Mutational analysis of a nanobody against a DUF937 domain-containing protein

The target was a DUF937 domain-containing protein from Anaerolineae, possibly a single domain of it.

Target sequence: MDLHTVIRQLLPIIQDVIGGALKTSGAGVFGKMREVGSLAGFLRSAPQVFAGSELIKGLVSSLGDLDFSNMDLDDLDTGSVMDEVSNLDDLLSSAGLADEAENVKRFIFGLAENVAAASGSGVFGSGEKVSSDEASYLENLKSTLGL

Starting nanobody, numbered sequentially along the chain: QVQLVESGGGLVQAGGSLRLSCAASGRKRRIYEVGWFRQAPGKEREIVGAIRLKDGSTYYADSVRGRVTISRDYAQNTVYLQMNSLKPEDTAVYYCAADTLIDKEFQEEEDYYDYWGQGTQVTVSS

This is the structural model for those sequences.
């Protein structure tokens, strides 16, 4: 299976994980836009953190082609996001990429953490604005990923 | 998984109208964009148009602009392709396809659509 096909299969899962973090953050529309903006910083640094992974490089590039302002967060159910994530091992195994599983899982969790950190990174106020829903979301995600 | 089923195809006289439906079921994945494609005999499959499900914005290929309308029934989880002023050149198998990604641009190439219906035949007689 070529790398482009695998990336296309992983992207919907990663996209929806980010959406779940945005949905549970408790931030208003402008706050969620800030969380999307901070994601760009994480994506810029990820190729260095995951050096040598052509899969992660491709995922970073492809995520840059997405526009999260198009996402309907009201229609997103975080339980269904976890269902998608629970299929990740089967997807990677069938693609012959079991060796990348830890990298992909850490990458996915890092994306969600970055969104959550942006919601709590208010420079003029407390940085403790991670909502209880977002904290629960991150705990569920970590458990589902097996991290 | 997403299952897509087209309906509403058939035989119609030139100048006539036809409404195709695309019903989605088995939704373990969210659908963000639905595209309509067609394939005439001996030709490659080509985009007719697309709709973003969040805000209803649409894209139409130049060959059909002004003659087709894509819409969604939010309650029925169904997307429609209304075709008017049909020409014999519109004879083709019509497919709906789902994009599960929130792409910045409307995607015109079939490789960007993850799920496909079986197709419905539209035949326009002269």
């Amino acid at each position: 299976m070529d790398l482009h096909t695998v990336i296309r299969q992983l992207l919907p899962i990663i996209q929806d994980v980010i959406g779940g973090a945005l949905k549970t953050s408790g931030a208003g529309v402008f706050g969620k836009m800030r969380e999307v903006g901070s994601l760009a910083g994480f994506l810029r640094s990820a190729p260095q953190v995951f050096a040598g992974s052509e899969l992660i490089k491709g995922l970073v590039s492809s995520l840059g082609d997405l526009d999260f302002s198009n996402m309907d967060l009201d229609d997103l159910d975080t339980g269904s996001v976890m269902d998608e994530v629970s299929n990740l091992d089967d997807l990677l195994s069938s693609a012959g990429l079991a060796d990348e599983a830890e990298n992909v899982k850490r990458f996915i969790f890092g994306l969600a953490e970055n969104v959550a950190a942006a919601s709590g990174s208010g420079v003029f106020g407390s940085g403790e604005k991670v909502s209880s829903d977002e904290a629960s979301y991150l705990e569920n995600l970590k458990s589902t990923l097996g991290l | 998984q997403v299952q897509l089923v087209e309906s509403g195809g058939g035989l119609v006289q030139a100048g006539g109208s036809l409404r195709l439906s695309c019903a989605a079921s088995g939704r373990k994945r969210r659908i963000y964009e639905v595209g309509w494609f067609r394939q005439a005999p001996g030709k490659e499959r080509e985009i007719v148009g697309a709709i973003r499900l969040k805000d209803g914005s649409t894209y139409y290929a130049d060959s059909v602009r002004g003659r087709v309308t894509i819409s969604r029934d939010y309650a029925q989880n169904t997307v429609y392709l209304q075709m008017n002023s049909l020409k014999p050149e519109d004879t083709a198998v019509y497919y709906c396809a789902a994009d599960t990604l929130i792409d910045k641009e409307f995607q015109e190439e079939e490789d960007y659509y993850d799920y496909w219906g079986q197709g419905t035949q539209v035949t326009v007689s002269s």

None of these binders was made or assayed, and both the structures and the binding effects are computed predictions.

The first trial was K104E, in the binder's CDR3. The lysine lay against target D65, L66 and D67, hydrogen-bonded to the backbone of G64, and paired its own backbone with that of D65. Compared with the running best, here the starting design, K104E was predicted to bind more weakly. The glutamate kept only the packing against D67, and a new hydrogen bond from binder R30 to the target's D75 backbone did not compensate. Losing the lysine's contacts probably mattered, and a carboxylate beside two aspartates may have added repulsion.

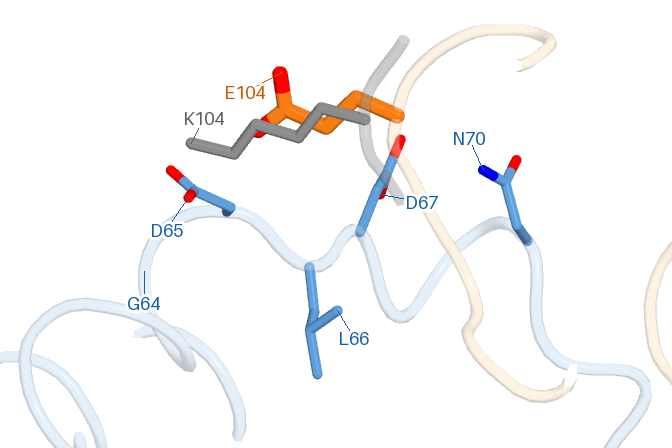
K104E beside target G64, D65, L66, D67 and N70, with the old side chain in gray, the new one in orange and target residues in blue. Dashes in these pictures mark polar contacts in a single prediction; the description keeps to bonds found in a majority of the models.

L101Q changed a CDR3 leucine that rested on target L11 and P12. On this prediction, it would make binding much weaker. The variant could not be placed reliably on the target, so its contacts could not be read. A polar amide would presumably be a poor partner for this nonpolar patch of helix.

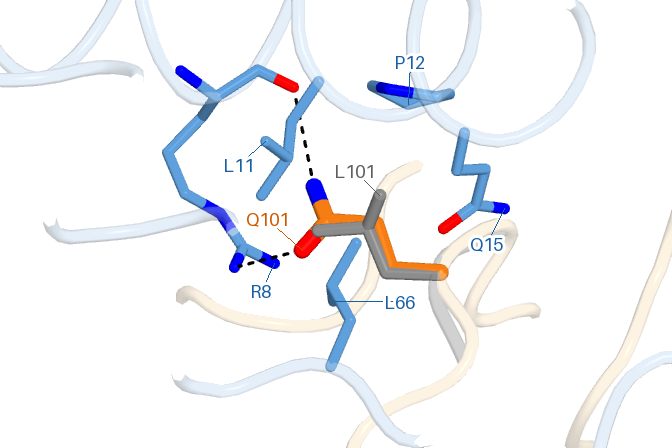
L101Q with target R8, L11, P12, Q15 and L66.

In CDR2, R52I replaced an arginine that only grazed target N70. Computed binding stayed about where it was, and the mutation was not kept. The isoleucine made no persistent contact with the target, which suggested that the arginine's light touch had contributed little.

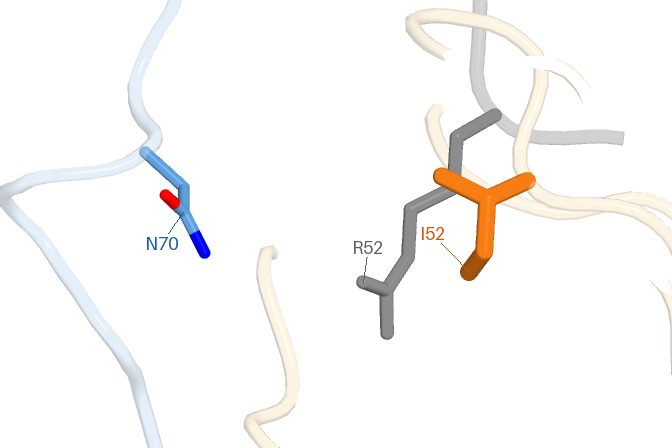
R52I with target N70.

K104H returned to the binder lysine that ran along the target from G64 to D67. Grafting it onto the running best loosened the predicted grip. The histidine packed against L66 and D67 and hydrogen-bonded to D67, but the bonds to the G64 and D65 backbone were gone. Glutamate had lost the same bonds, so charge repulsion was unlikely to be the whole story. Lysine's reach and flexibility seemed to matter as well.

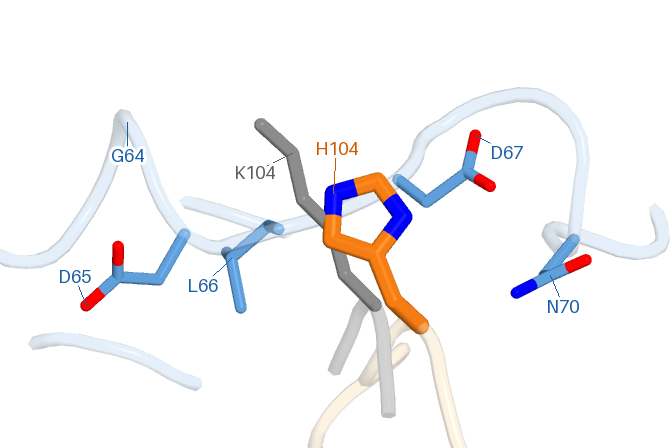
K104H with target G64, D65, L66, D67 and N70.

Y113S replaced a CDR3 tyrosine that made only glancing contact with target R8. In terms of predicted binding, it was a large step backward from the running best. No dependable bound arrangement emerged. So marginal a contact did not explain the loss, though the ring may have been supporting the conformation of CDR3 itself.

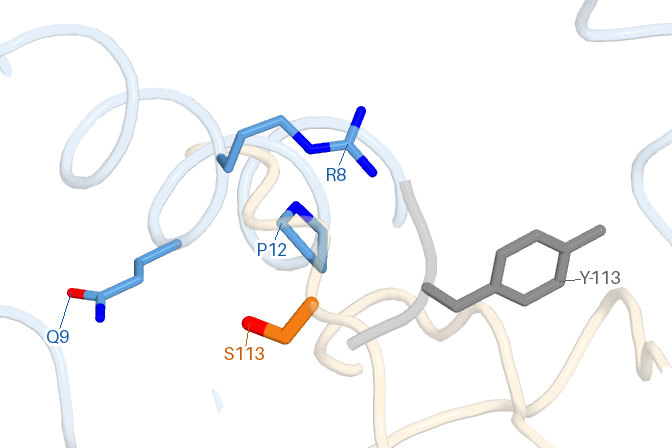
Y113S, with the variant superimposed on the earlier design's pose, near target R8, Q9 and P12.

In CDR1, R30L changed an arginine that just brushed target D75. Against the running best, the modelled binding was far weaker. The position of the binder on the target became uncertain, leaving no contacts to interpret. One plausible reading was that this acidic part of the target favored a positive charge nearby, which leucine could not supply.

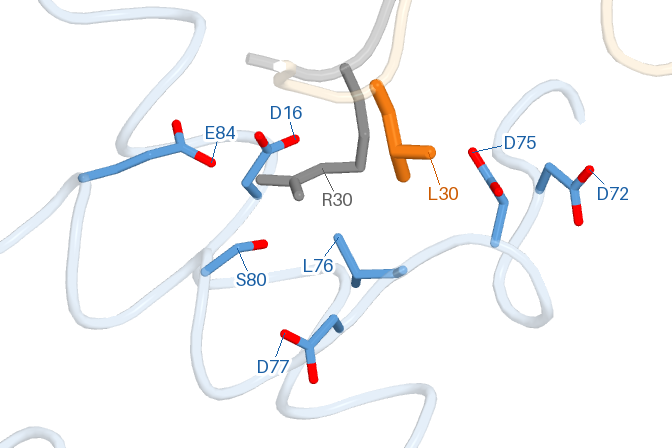
R30L, with the variant superimposed on the earlier design's pose, near target residues including D16, D72, D75, D77 and E84.

Y112N altered a CDR3 tyrosine that leaned on target R8 and hydrogen-bonded to it through the binder backbone. By the prediction, binding would be little different, and the starting design remained the running best. The asparagine kept the backbone bond but lost the packing, and elsewhere the salt bridge from binder R29 to target E84 disappeared. Neither lost contact appeared essential in this setting.

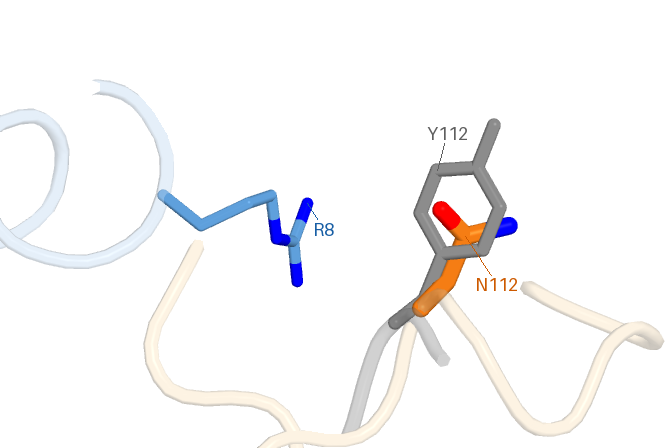
Y112N with target R8.

R30K exchanged the binder arginine at the fringe of target D75 for a lysine. Predicted binding went up, and this variant became the running best. The lysine packed against target D72 and formed a salt bridge with it, while binder I102 lost its packing on target Q15. Taken with R30L, this suggested that a positive charge was useful here and that the shorter lysine presented it to the acidic loop more effectively.

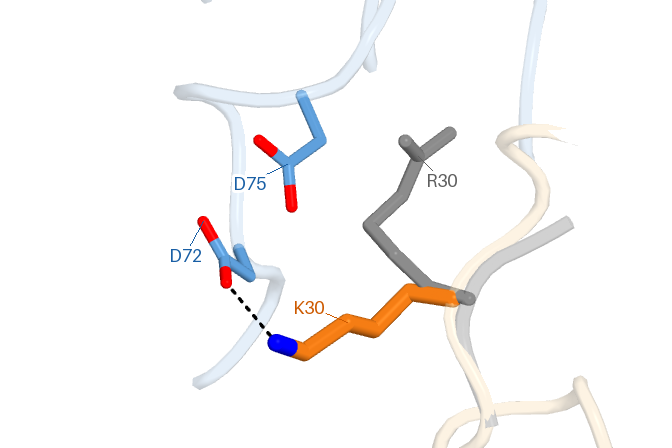
R30K, with the old binder superimposed on the new pose, beside target D72 and D75.

With K30 carried forward, the next trial was I102L in CDR3. The isoleucine sat against target D67, F68 and M71, while its backbone hydrogen-bonded to Q15 and to the backbone of D67. Introducing leucine left the modelled grip essentially unchanged, and it was not adopted. It preserved those hydrogen bonds and added packing against Q15 and N70, so touching more of the target was apparently not enough in itself.

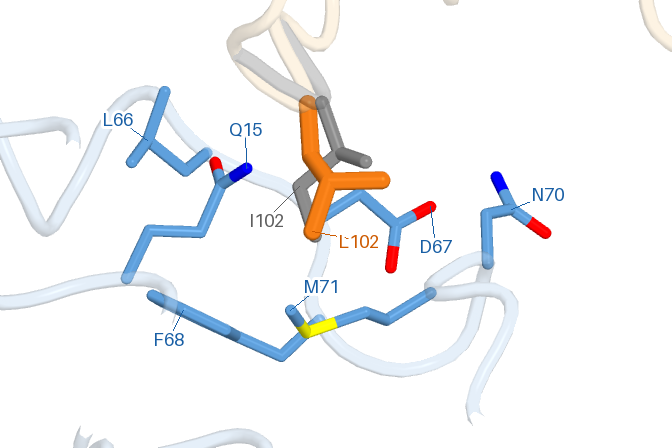
I102L with target Q15, L66, D67, F68, N70 and M71.

I102V shortened the same isoleucine, nestled against target D67, F68 and M71, by one carbon. For predicted binding this was an improvement, and the running best now carried both R30K and I102V. Valine retained the backbone bonds and packed against Q15, D67, F68, N70 and M71. Leucine had the same partners, so the contacts did not explain the difference. Perhaps the smaller side chain let the loop settle more comfortably against the target.

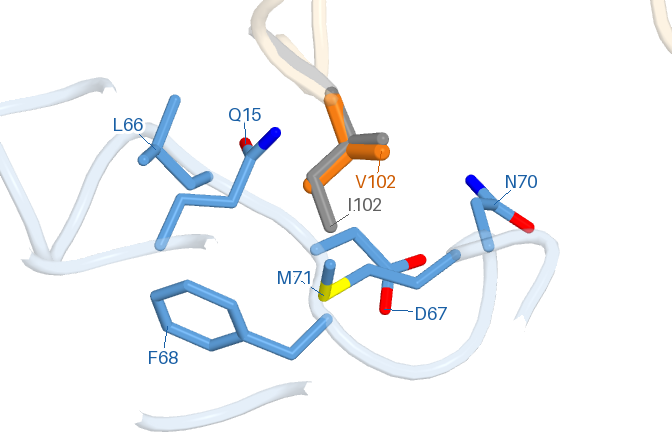
I102V with target Q15, L66, D67, F68, N70 and M71.

Y32N changed a CDR1 tyrosine that, in the new running best, lay on target M71 and hydrogen-bonded to the backbone of D72. Relative to that design, computed binding was weaker. The asparagine held no lasting contact with the target. It could form hydrogen bonds in principle, but was probably too short to reach D72 and had no ring to offer the methionine.

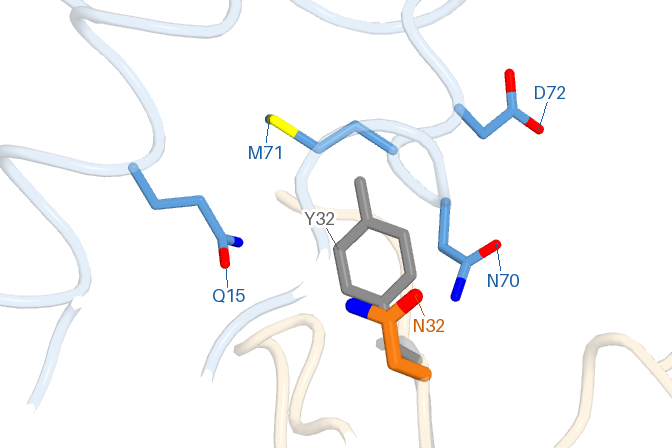
Y32N with target Q15, N70, M71 and D72.

L101I substituted an isomer for the binder leucine, which by now contacted target L11, P12, Q15 and L66. The prediction was that binding would weaken. Isoleucine still met L11, P12 and L66 but no longer packed against Q15. Alongside L101Q, this implied that the site was sensitive to shape as well as hydrophobicity, with a branch next to the backbone fitting less well.

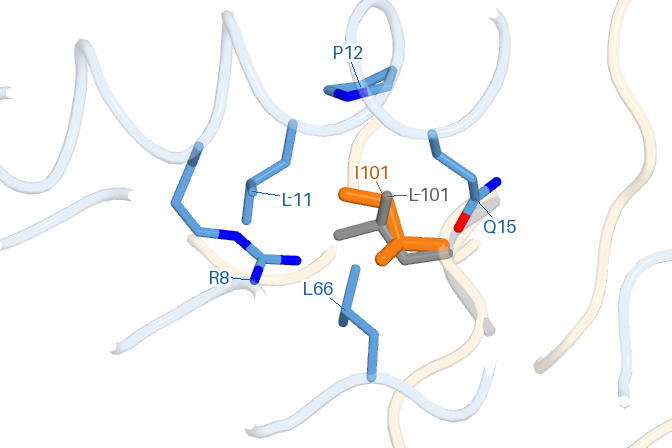
L101I with target R8, L11, P12, Q15 and L66.

D111E lengthened a CDR3 aspartate that only skimmed target H4 and R8. Modelled binding stayed put, and so did the running best. The glutamate reached far enough to hydrogen-bond to H4. A polar bond at the rim of an interface competes with water, which may be why it brought no clear benefit.

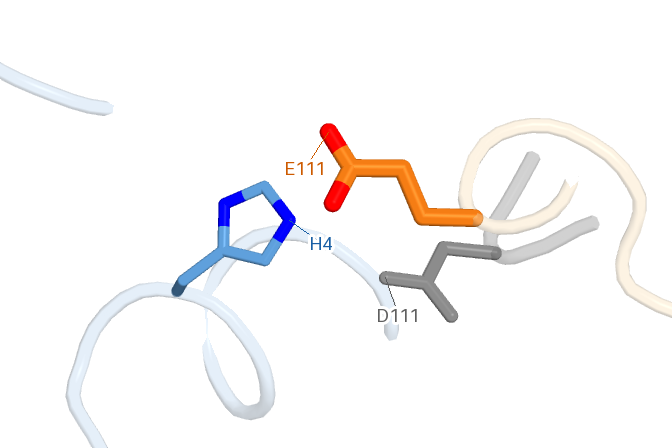
D111E with target H4.

R29M replaced a CDR1 arginine that rested on target P12 and formed salt bridges with D16 and E84. Putting it into the running best loosened the expected hold on the target. Methionine maintained no contact, even with P12. The charged tip had probably anchored the whole side chain. The E84 bridge had vanished without evident cost in the Y112N trial, on an earlier design, but losing all of the arginine's contacts was apparently another matter.

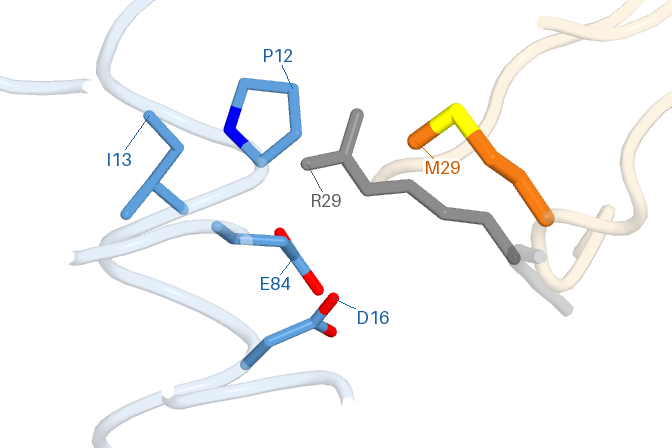
R29M with target P12, I13, D16 and E84.

Y112P put a proline in place of the binder tyrosine lying against target R8. In predicted binding it was neither a gain nor a loss, and it was not carried forward. The proline backbone hydrogen-bonded to R8, binder D111 gained a hydrogen bond to target H4, and binder D114 gained a salt bridge to R8. These may have offset the missing ring, or this edge may simply have contributed little.

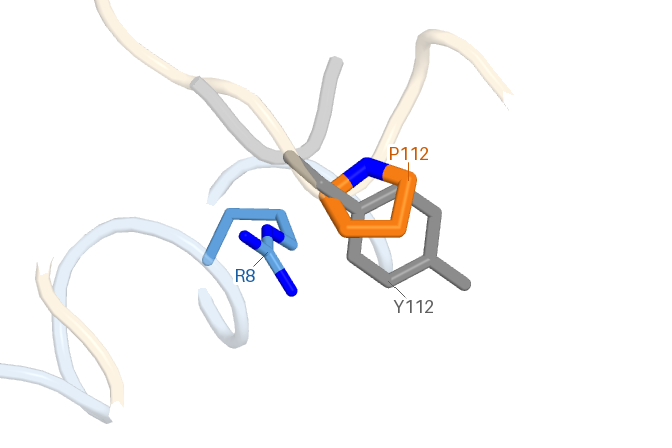
Y112P with target R8.

Y32I placed a branched aliphatic residue where the binder tyrosine covered target M71 and bonded to the D72 backbone. Versus the running best, predicted binding was much weaker. Like asparagine, isoleucine found no stable contact with the target, suggesting that the site needed the tyrosine's length, ring or hydroxyl rather than just a nonpolar group. The contacts did not show why isoleucine cost more than asparagine.

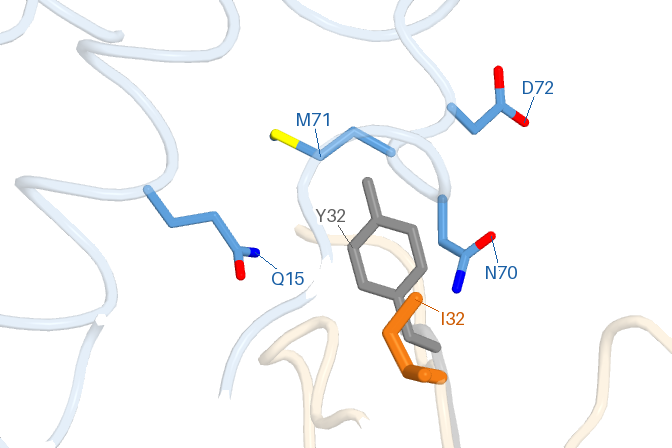
Y32I with target Q15, N70, M71 and D72.

Y112T exchanged the binder tyrosine on target R8 for a small polar residue. According to the prediction, it would make no real difference to binding, and the running best stood. Threonine packed against R8 and hydrogen-bonded to it through its backbone. Asparagine and proline had made that backbone bond too, consistent with the side chain mattering little here.

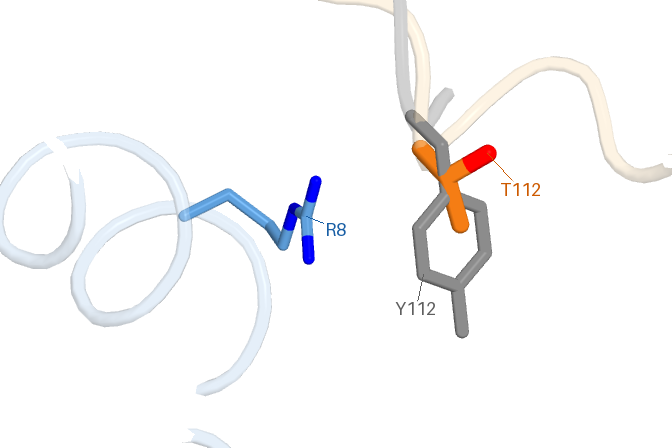
Y112T with target R8.

The best design overall was the starting nanobody with R30K and I102V. It was predicted to bind far better than the start, and its interface was modelled with confidence.

Final sequence: QVQLVESGGGLVQAGGSLRLSCAASGRKRKIYEVGWFRQAPGKEREIVGAIRLKDGSTYYADSVRGRVTISRDYAQNTVYLQMNSLKPEDTAVYYCAADTLVDKEFQEEEDYYDYWGQGTQVTVSS

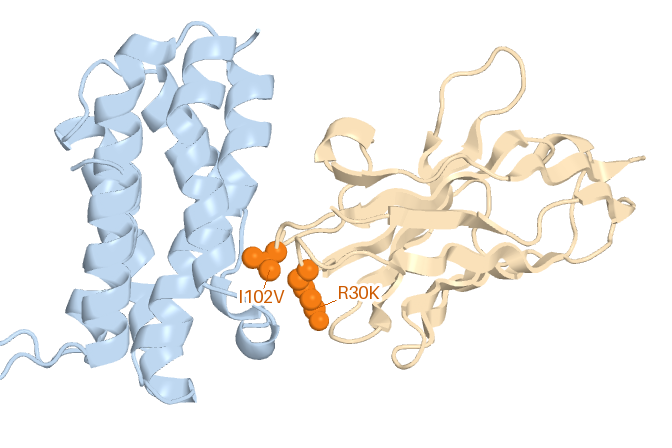
The whole final complex, with the target in pale blue, the binder in pale orange and the side chains changed by R30K and I102V as orange spheres.

The predictions favored a binder that set closely fitted nonpolar CDR3 residues against the target's helix at L11, P12 and Q15 and its loop from L66 to M71. Leucine was preferred at binder position 101, and the compact valine at 102, whose backbone bonded to target Q15 and D67. Tyrosine at binder position 32 extended this surface onto target M71 and the D72 backbone. Around that core, the predictions favored positive side chains facing the target's acidic residues: binder R29 toward D16 and E84, K30 toward D72 and D75, and K104 along G64 to D67. Binder K54 also contacted target N70 but was never varied.

On the binder, the changes to avoid were giving up the basic residues at 29, 30 or 104, making 101 polar or moving its branch, and replacing the tyrosines at 32 or 113 with smaller residues, even though Y113 hardly met the target. Positions 52, 111 and 112 tolerated the substitutions tried, but new polar contacts with target H4 and R8 brought no clear gain in predicted binding.